User: The target is quinol monooxygenase YgiN, with the sequence: MIHVLAIITTKPGQRDTVLDAFRANVPAVHAEEGCIEYGAAIDTDGVGPIQAPLGPDTFVVVEKWASLDALKAHAAAPHMAAYGARTKEHIVSRVIHVLSPT

The starting nanobody, numbered sequentially along its chain, is: EVQLVESGGGLVQAGESLRLSCAASGSTLSFIRMGWYRQPPGKQREGVAAINSDDETNYAESVKGRFAISKANAKNTVYLQMNSLRPEDTAVYYCKVSSDDDYYWGQGTQVTVSS

Advisor: None of these binders has been made or tested; all structures and binding effects are predictions.

User: What does arginine in place of the nanobody's Glu56, in CDR2, do?

Advisor: Predicted binding is essentially unchanged. Neither version has a reliable pose, so the charge reversal cannot be read from contacts. The starting design stays.

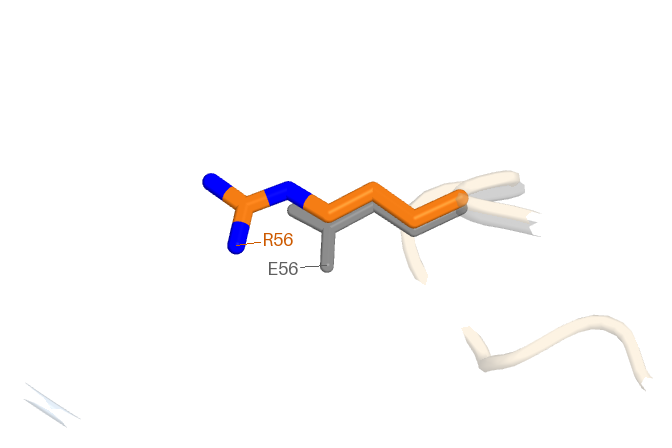
Arginine (orange) in place of Glu56 (gray), with no target residue, otherwise shown in blue, near enough to draw. Here and below, any dashes link polar atoms that lie close in one sampled model; the text counts only contacts that most of the models share.

User: What about aspartate in place of Asn58, also in CDR2?

Advisor: Predicted binding is stronger, making this the best design so far. A credible pose appears, with Asp58 grazing Val26 and Pro27 in a target helix. Such light contact does little to explain the gain.

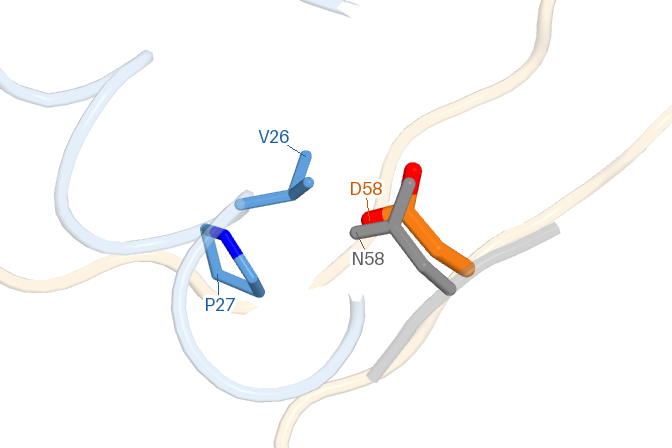
Aspartate in place of Asn58, beside the target's Val26 and Pro27.

User: And methionine in place of Arg33, in CDR1?

Advisor: That is predicted to weaken binding greatly. Arg33 rests against the target's His30, and with the uncharged methionine the pose becomes uncertain. Arg33 stays.

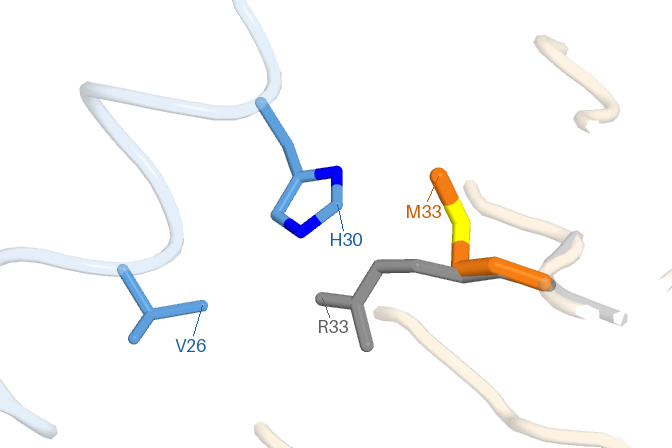
Methionine in place of Arg33, overlaid on the earlier pose near the target's Val26 and His30.

User: Suppose methionine in place of Arg33 comes with arginine in place of Glu56?

Advisor: Predicted binding is improved, and both edits carry forward, though neither helped singly. Met33 lies against the target's His30 and Glu37, and binder Ile32 also reaches Glu37. The target's Arg23 gains a backbone hydrogen bond from Thr57 and packing from Asp58, while binder Arg45 loses its bond to the target's Ala31 backbone.

Glu56 had no steady contact, and Arg56 sits near the like-charged Arg23, which would normally repel it. The benefit may therefore come from how the whole interface settles.

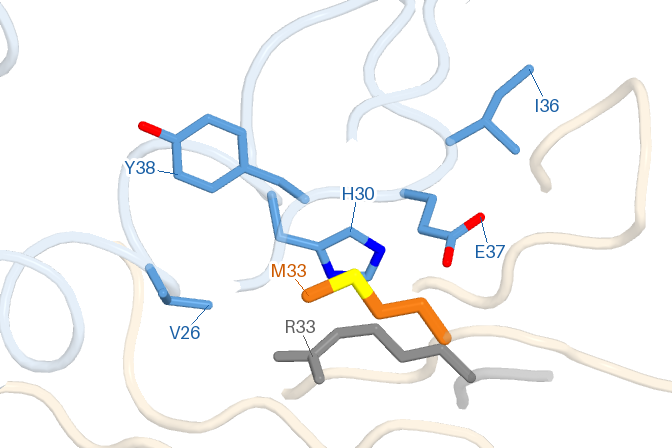
Methionine in place of Arg33, among the target's Val26, His30, Ile36, Glu37 and Tyr38.

User: How about proline in place of Gly35 in CDR1, with tyrosine in place of Asp100 and phenylalanine in place of Tyr103 in CDR3?

Advisor: Predicted binding is much weaker, so all are dropped. No dependable pose remains. Gly35 lightly touched the target's His30, Asp100 formed a salt bridge and backbone hydrogen bond with its Lys64, and Tyr103 hydrogen-bonded to its Glu33 and Gly34 backbone. The edits stiffen the backbone and remove a charge and a hydroxyl; any could be responsible.

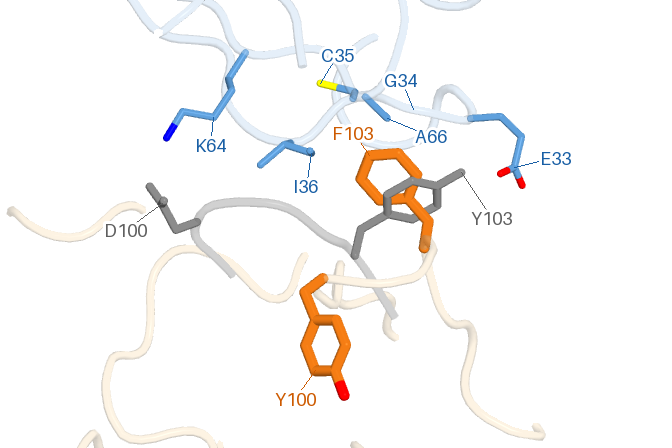
Tyrosine in place of Asp100 and phenylalanine in place of Tyr103, overlaid on the earlier pose near the target's Glu33, Gly34 and Lys64.

User: What if the only edit is glutamine in place of Tyr103?

Advisor: Predicted binding is sharply reduced, and Tyr103 stays. Glutamine can hydrogen-bond, but the pose is no longer trustworthy. This design may depend on the ring's packing against the target's Glu33 and Gly34.

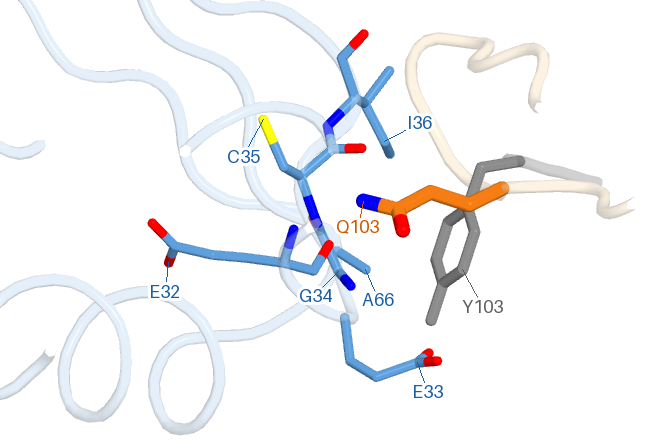
Glutamine in place of Tyr103, overlaid on the earlier pose beside target residues Glu32 to Ile36.

User: And arginine in place of Asp58?

Advisor: It is predicted to weaken binding severely and is discarded. Asp58 by now packs against the target's Arg23, Val26 and Pro27 and forms a salt bridge with Arg23. Arginine would turn that attraction into repulsion, a likely reason no clear pose emerges.

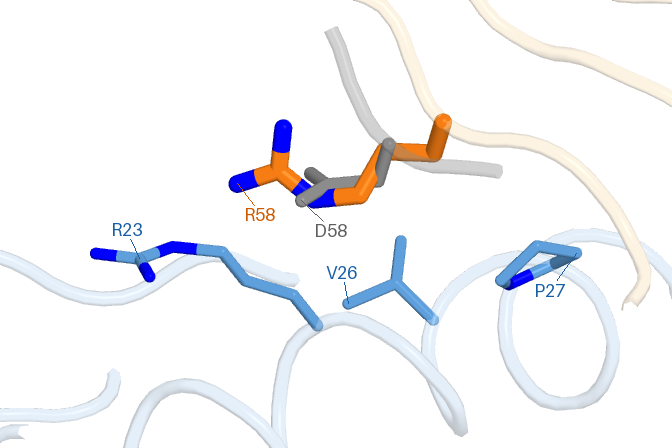
Arginine in place of Asp58, by the target's Arg23, Val26 and Pro27.

User: What happens with glycine in place of Asp55, in CDR2?

Advisor: Predicted binding stays about level, which fits neither residue having a steady contact with the target. The best design so far keeps Asp55.

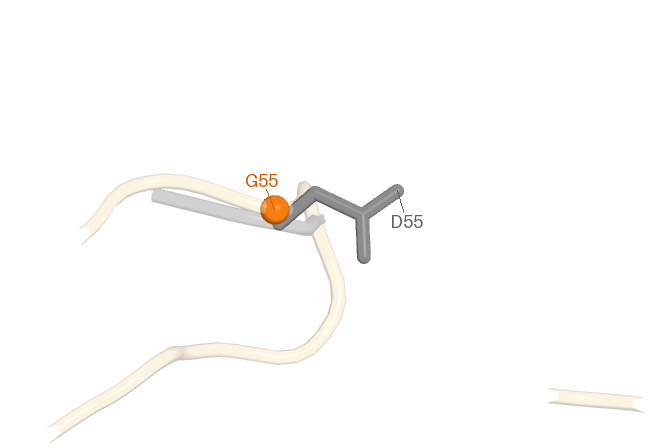
Glycine in place of Asp55, with no target residue near enough to draw.

User: Next, tyrosine in place of Lys96 and glutamate in place of Asp100, both in CDR3?

Advisor: Predicted binding is far weaker, and neither is kept. The pose turns uncertain. Lys96 packs on the target's His30 and hydrogen-bonds to the backbone of His30, Glu32 and Cys35. Tyrosine could hardly mimic an ammonium group donating to several carbonyls, although the longer acid at 100 might also disturb the pairing with the target's Lys64.

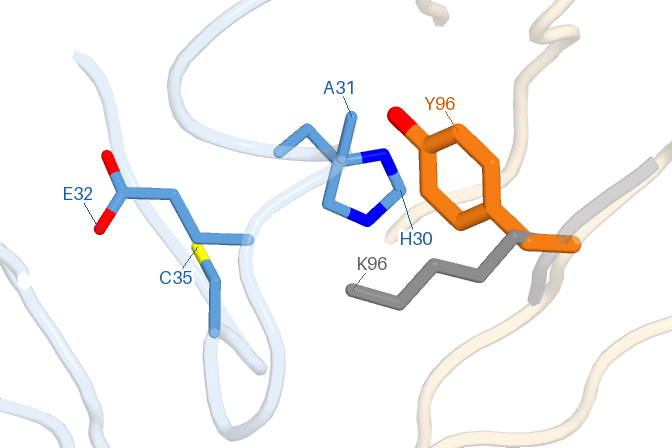
Tyrosine in place of Lys96, overlaid on the earlier pose near the target's His30, Ala31, Glu32 and Cys35.

User: What of phenylalanine in place of Met33, asparagine in place of Gly35 and phenylalanine in place of Asp100?

Advisor: Together they greatly reduce predicted binding and are set aside. There is no convincing pose. Larger groups at 33 and 35 may crowd the target's His30, and Phe100 cannot form the salt bridge to its Lys64, but these effects cannot be separated.

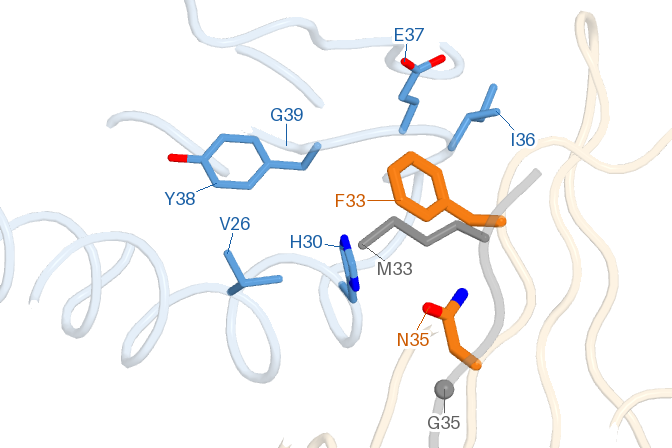
Phenylalanine in place of Met33 and asparagine in place of Gly35, near the target's His30, Glu37 and Tyr38.

User: And glycine in place of Ala50, in CDR2?

Advisor: Predicted binding is much reduced, so Ala50 remains. It only brushes the target's Val26, Pro27 and His30, yet without its methyl group the pose is unreliable. Glycine may leave a gap or loosen the binder's backbone.

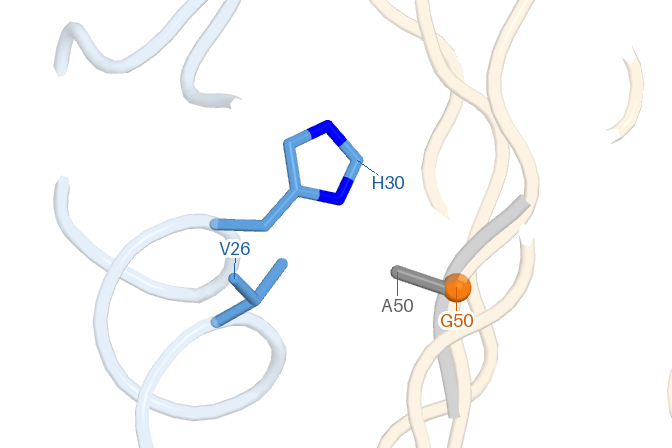
Glycine in place of Ala50, overlaid on the earlier pose near the target's Val26 and His30.

User: How does a round with proline in place of Thr57, methionine in place of Tyr59 and glutamine in place of Tyr103 fare?

Advisor: Predicted binding is much stronger, and this becomes the best design so far. In CDR2, Pro57 keeps the backbone hydrogen bond to the target's Arg23, while Met59 skims its Ala24 and Pro27 but, unlike Tyr59, misses Arg23. Gln103 preserves the bonds to the target's Glu33 and Gly34, and its packing shifts from Glu33 toward Ile36.

Binder Ala50, Arg56 and Asp101 gain packing on the target's His30, Arg23 and Met1, respectively, while Asp100 loses its salt bridge. Glutamine alone was harmful, so the CDR2 edits seem to change the context, perhaps through proline's rigidity.

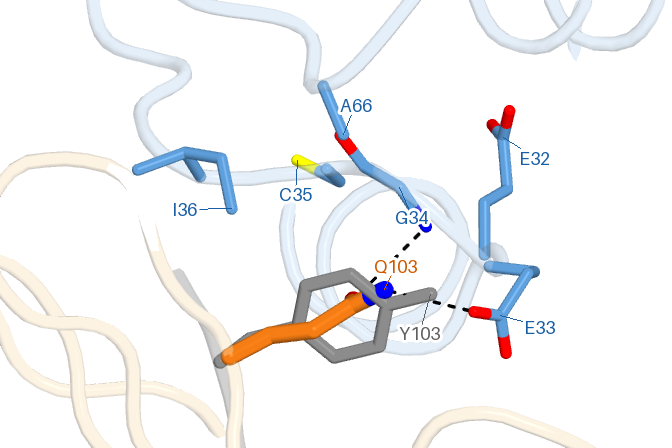
Glutamine in place of Tyr103, beside the target's Glu33, Gly34 and Ile36.

User: Then tyrosine in place of both Asp58 and Gln103?

Advisor: The pair is predicted to weaken binding considerably and is not kept. Tyr58 packs against the same target residues but forfeits the salt bridge to Arg23, a plausible cause. Tyr103 retains the hydrogen bonds to the target's Glu33 and Gly34. Binder Tyr37 and Ser98 gain bonds to the target's His30, but the packing recently gained by Ala50, Arg56 and Asp101 disappears.

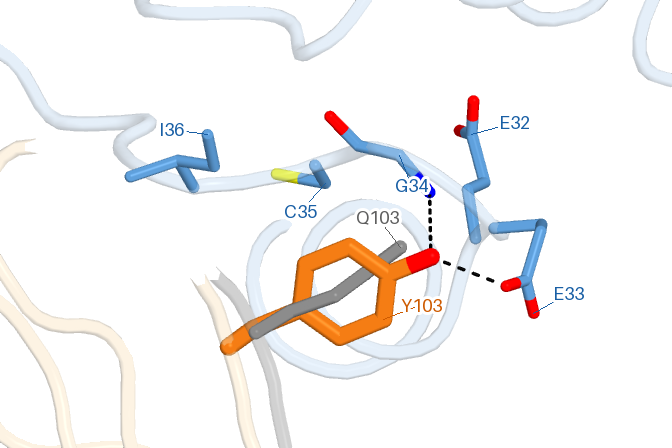
Tyrosine in place of Gln103, beside target residues Glu32 to Ile36.

User: What does glutamine in place of Asp100 do?

Advisor: Predicted binding is improved, giving a new best design so far. The backbone hydrogen bond to the target's Lys64 persists, and binder Asp101 loses contact with the target's Met1. With the salt bridge already gone, the charge may be dispensable, but the contacts do not explain the gain.

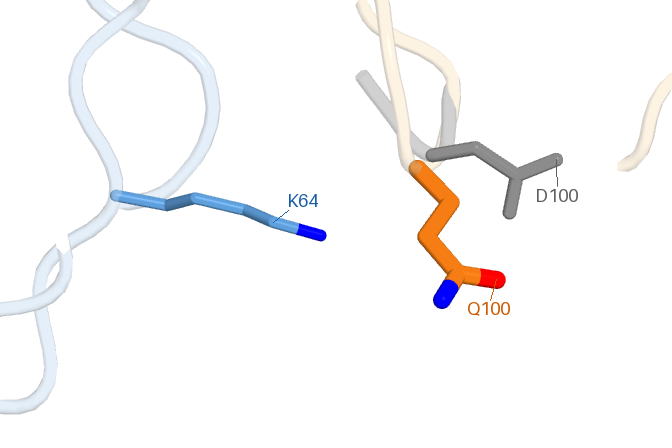
Glutamine in place of Asp100, next to the target's Lys64.

User: And tryptophan in place of Met33, with tyrosine in place of Gln103?

Advisor: Predicted binding is markedly weaker, so both are rejected. Trp33 still meets the target's His30 and bonds to its Ile36 backbone, but loses methionine's packing on Glu37 and Tyr38. Tyr103 keeps the hydrogen bonds and adds packing on the target's Gly34 and Ile36. Around His30, binder Tyr37 gains contact while Ala50 and Lys96 lose packing, and Arg45 loses its regained bond to the target's Ala31. The bulky indole may shift the fit, though neither edit is isolated.

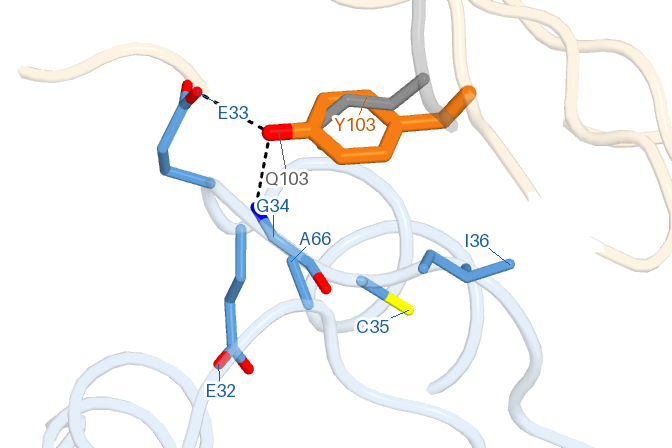
Tyrosine in place of Gln103, near the target's Glu33, Gly34 and Ile36.

User: What about phenylalanine in place of Ala50?

Advisor: It is predicted to weaken binding greatly and is dropped. Ala50 sits against the target's His30, and phenylalanine leaves no credible pose, probably for lack of room.

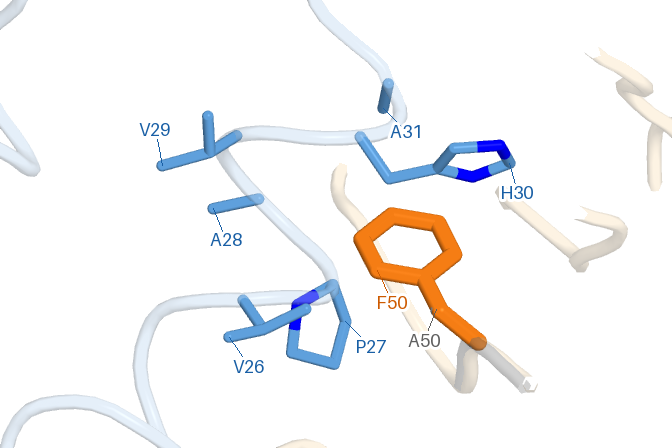
Phenylalanine in place of Ala50, overlaid on the earlier pose along target residues Val26 to Ala31.

User: Which design is best overall, and what does this target want?

Advisor: The best comes from the round that introduced Gln100, and also carries Met33, Arg56, Pro57, Asp58, Met59 and Gln103. Its modelled interface is confident, and predicted binding is far stronger than at the start: EVQLVESGGGLVQAGESLRLSCAASGSTLSFIMMGWYRQPPGKQREGVAAINSDDRPDMAESVKGRFAISKANAKNTVYLQMNSLRPEDTAVYYCKVSSQDDQYWGQGTQVTVSS

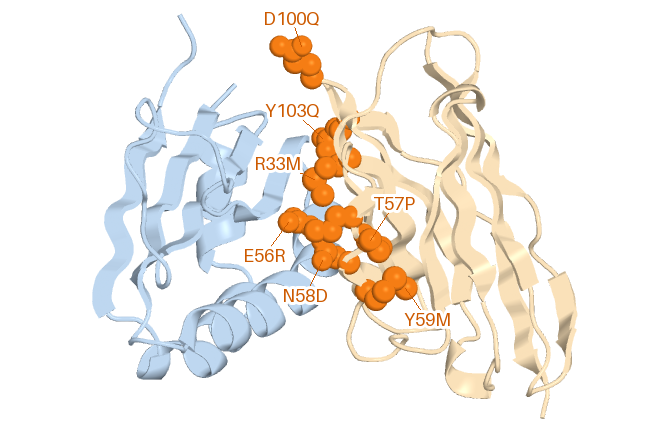
The final complex, target pale blue and binder pale orange, with side chains that differ from the start as orange spheres.

The predictions favor an acid at binder position 58 to pair with the target's Arg23, supported by a backbone hydrogen bond from Pro57. Around the target's His30, they favor a small alanine at 50, a flexible methionine at 33 alongside Arg56, and Lys96 bonding to the backbone of His30, Glu32 and Cys35.

Binder position 103 suits a hydrogen-bonding side chain facing the target's Glu33 and Gly34, with glutamine favored only in company with Pro57 and Met59. In that setting, neutral glutamine suits position 100, beside the target's Lys64. Framework residues Tyr37, Arg45 and Trp105 complete the contact around the target's Ala31.

The predictions argue against arginine at 58 and against glycine or phenylalanine at 50. Aromatics at 33, 58, 96 or 100 also look unfavorable, though they appear only in combined edits.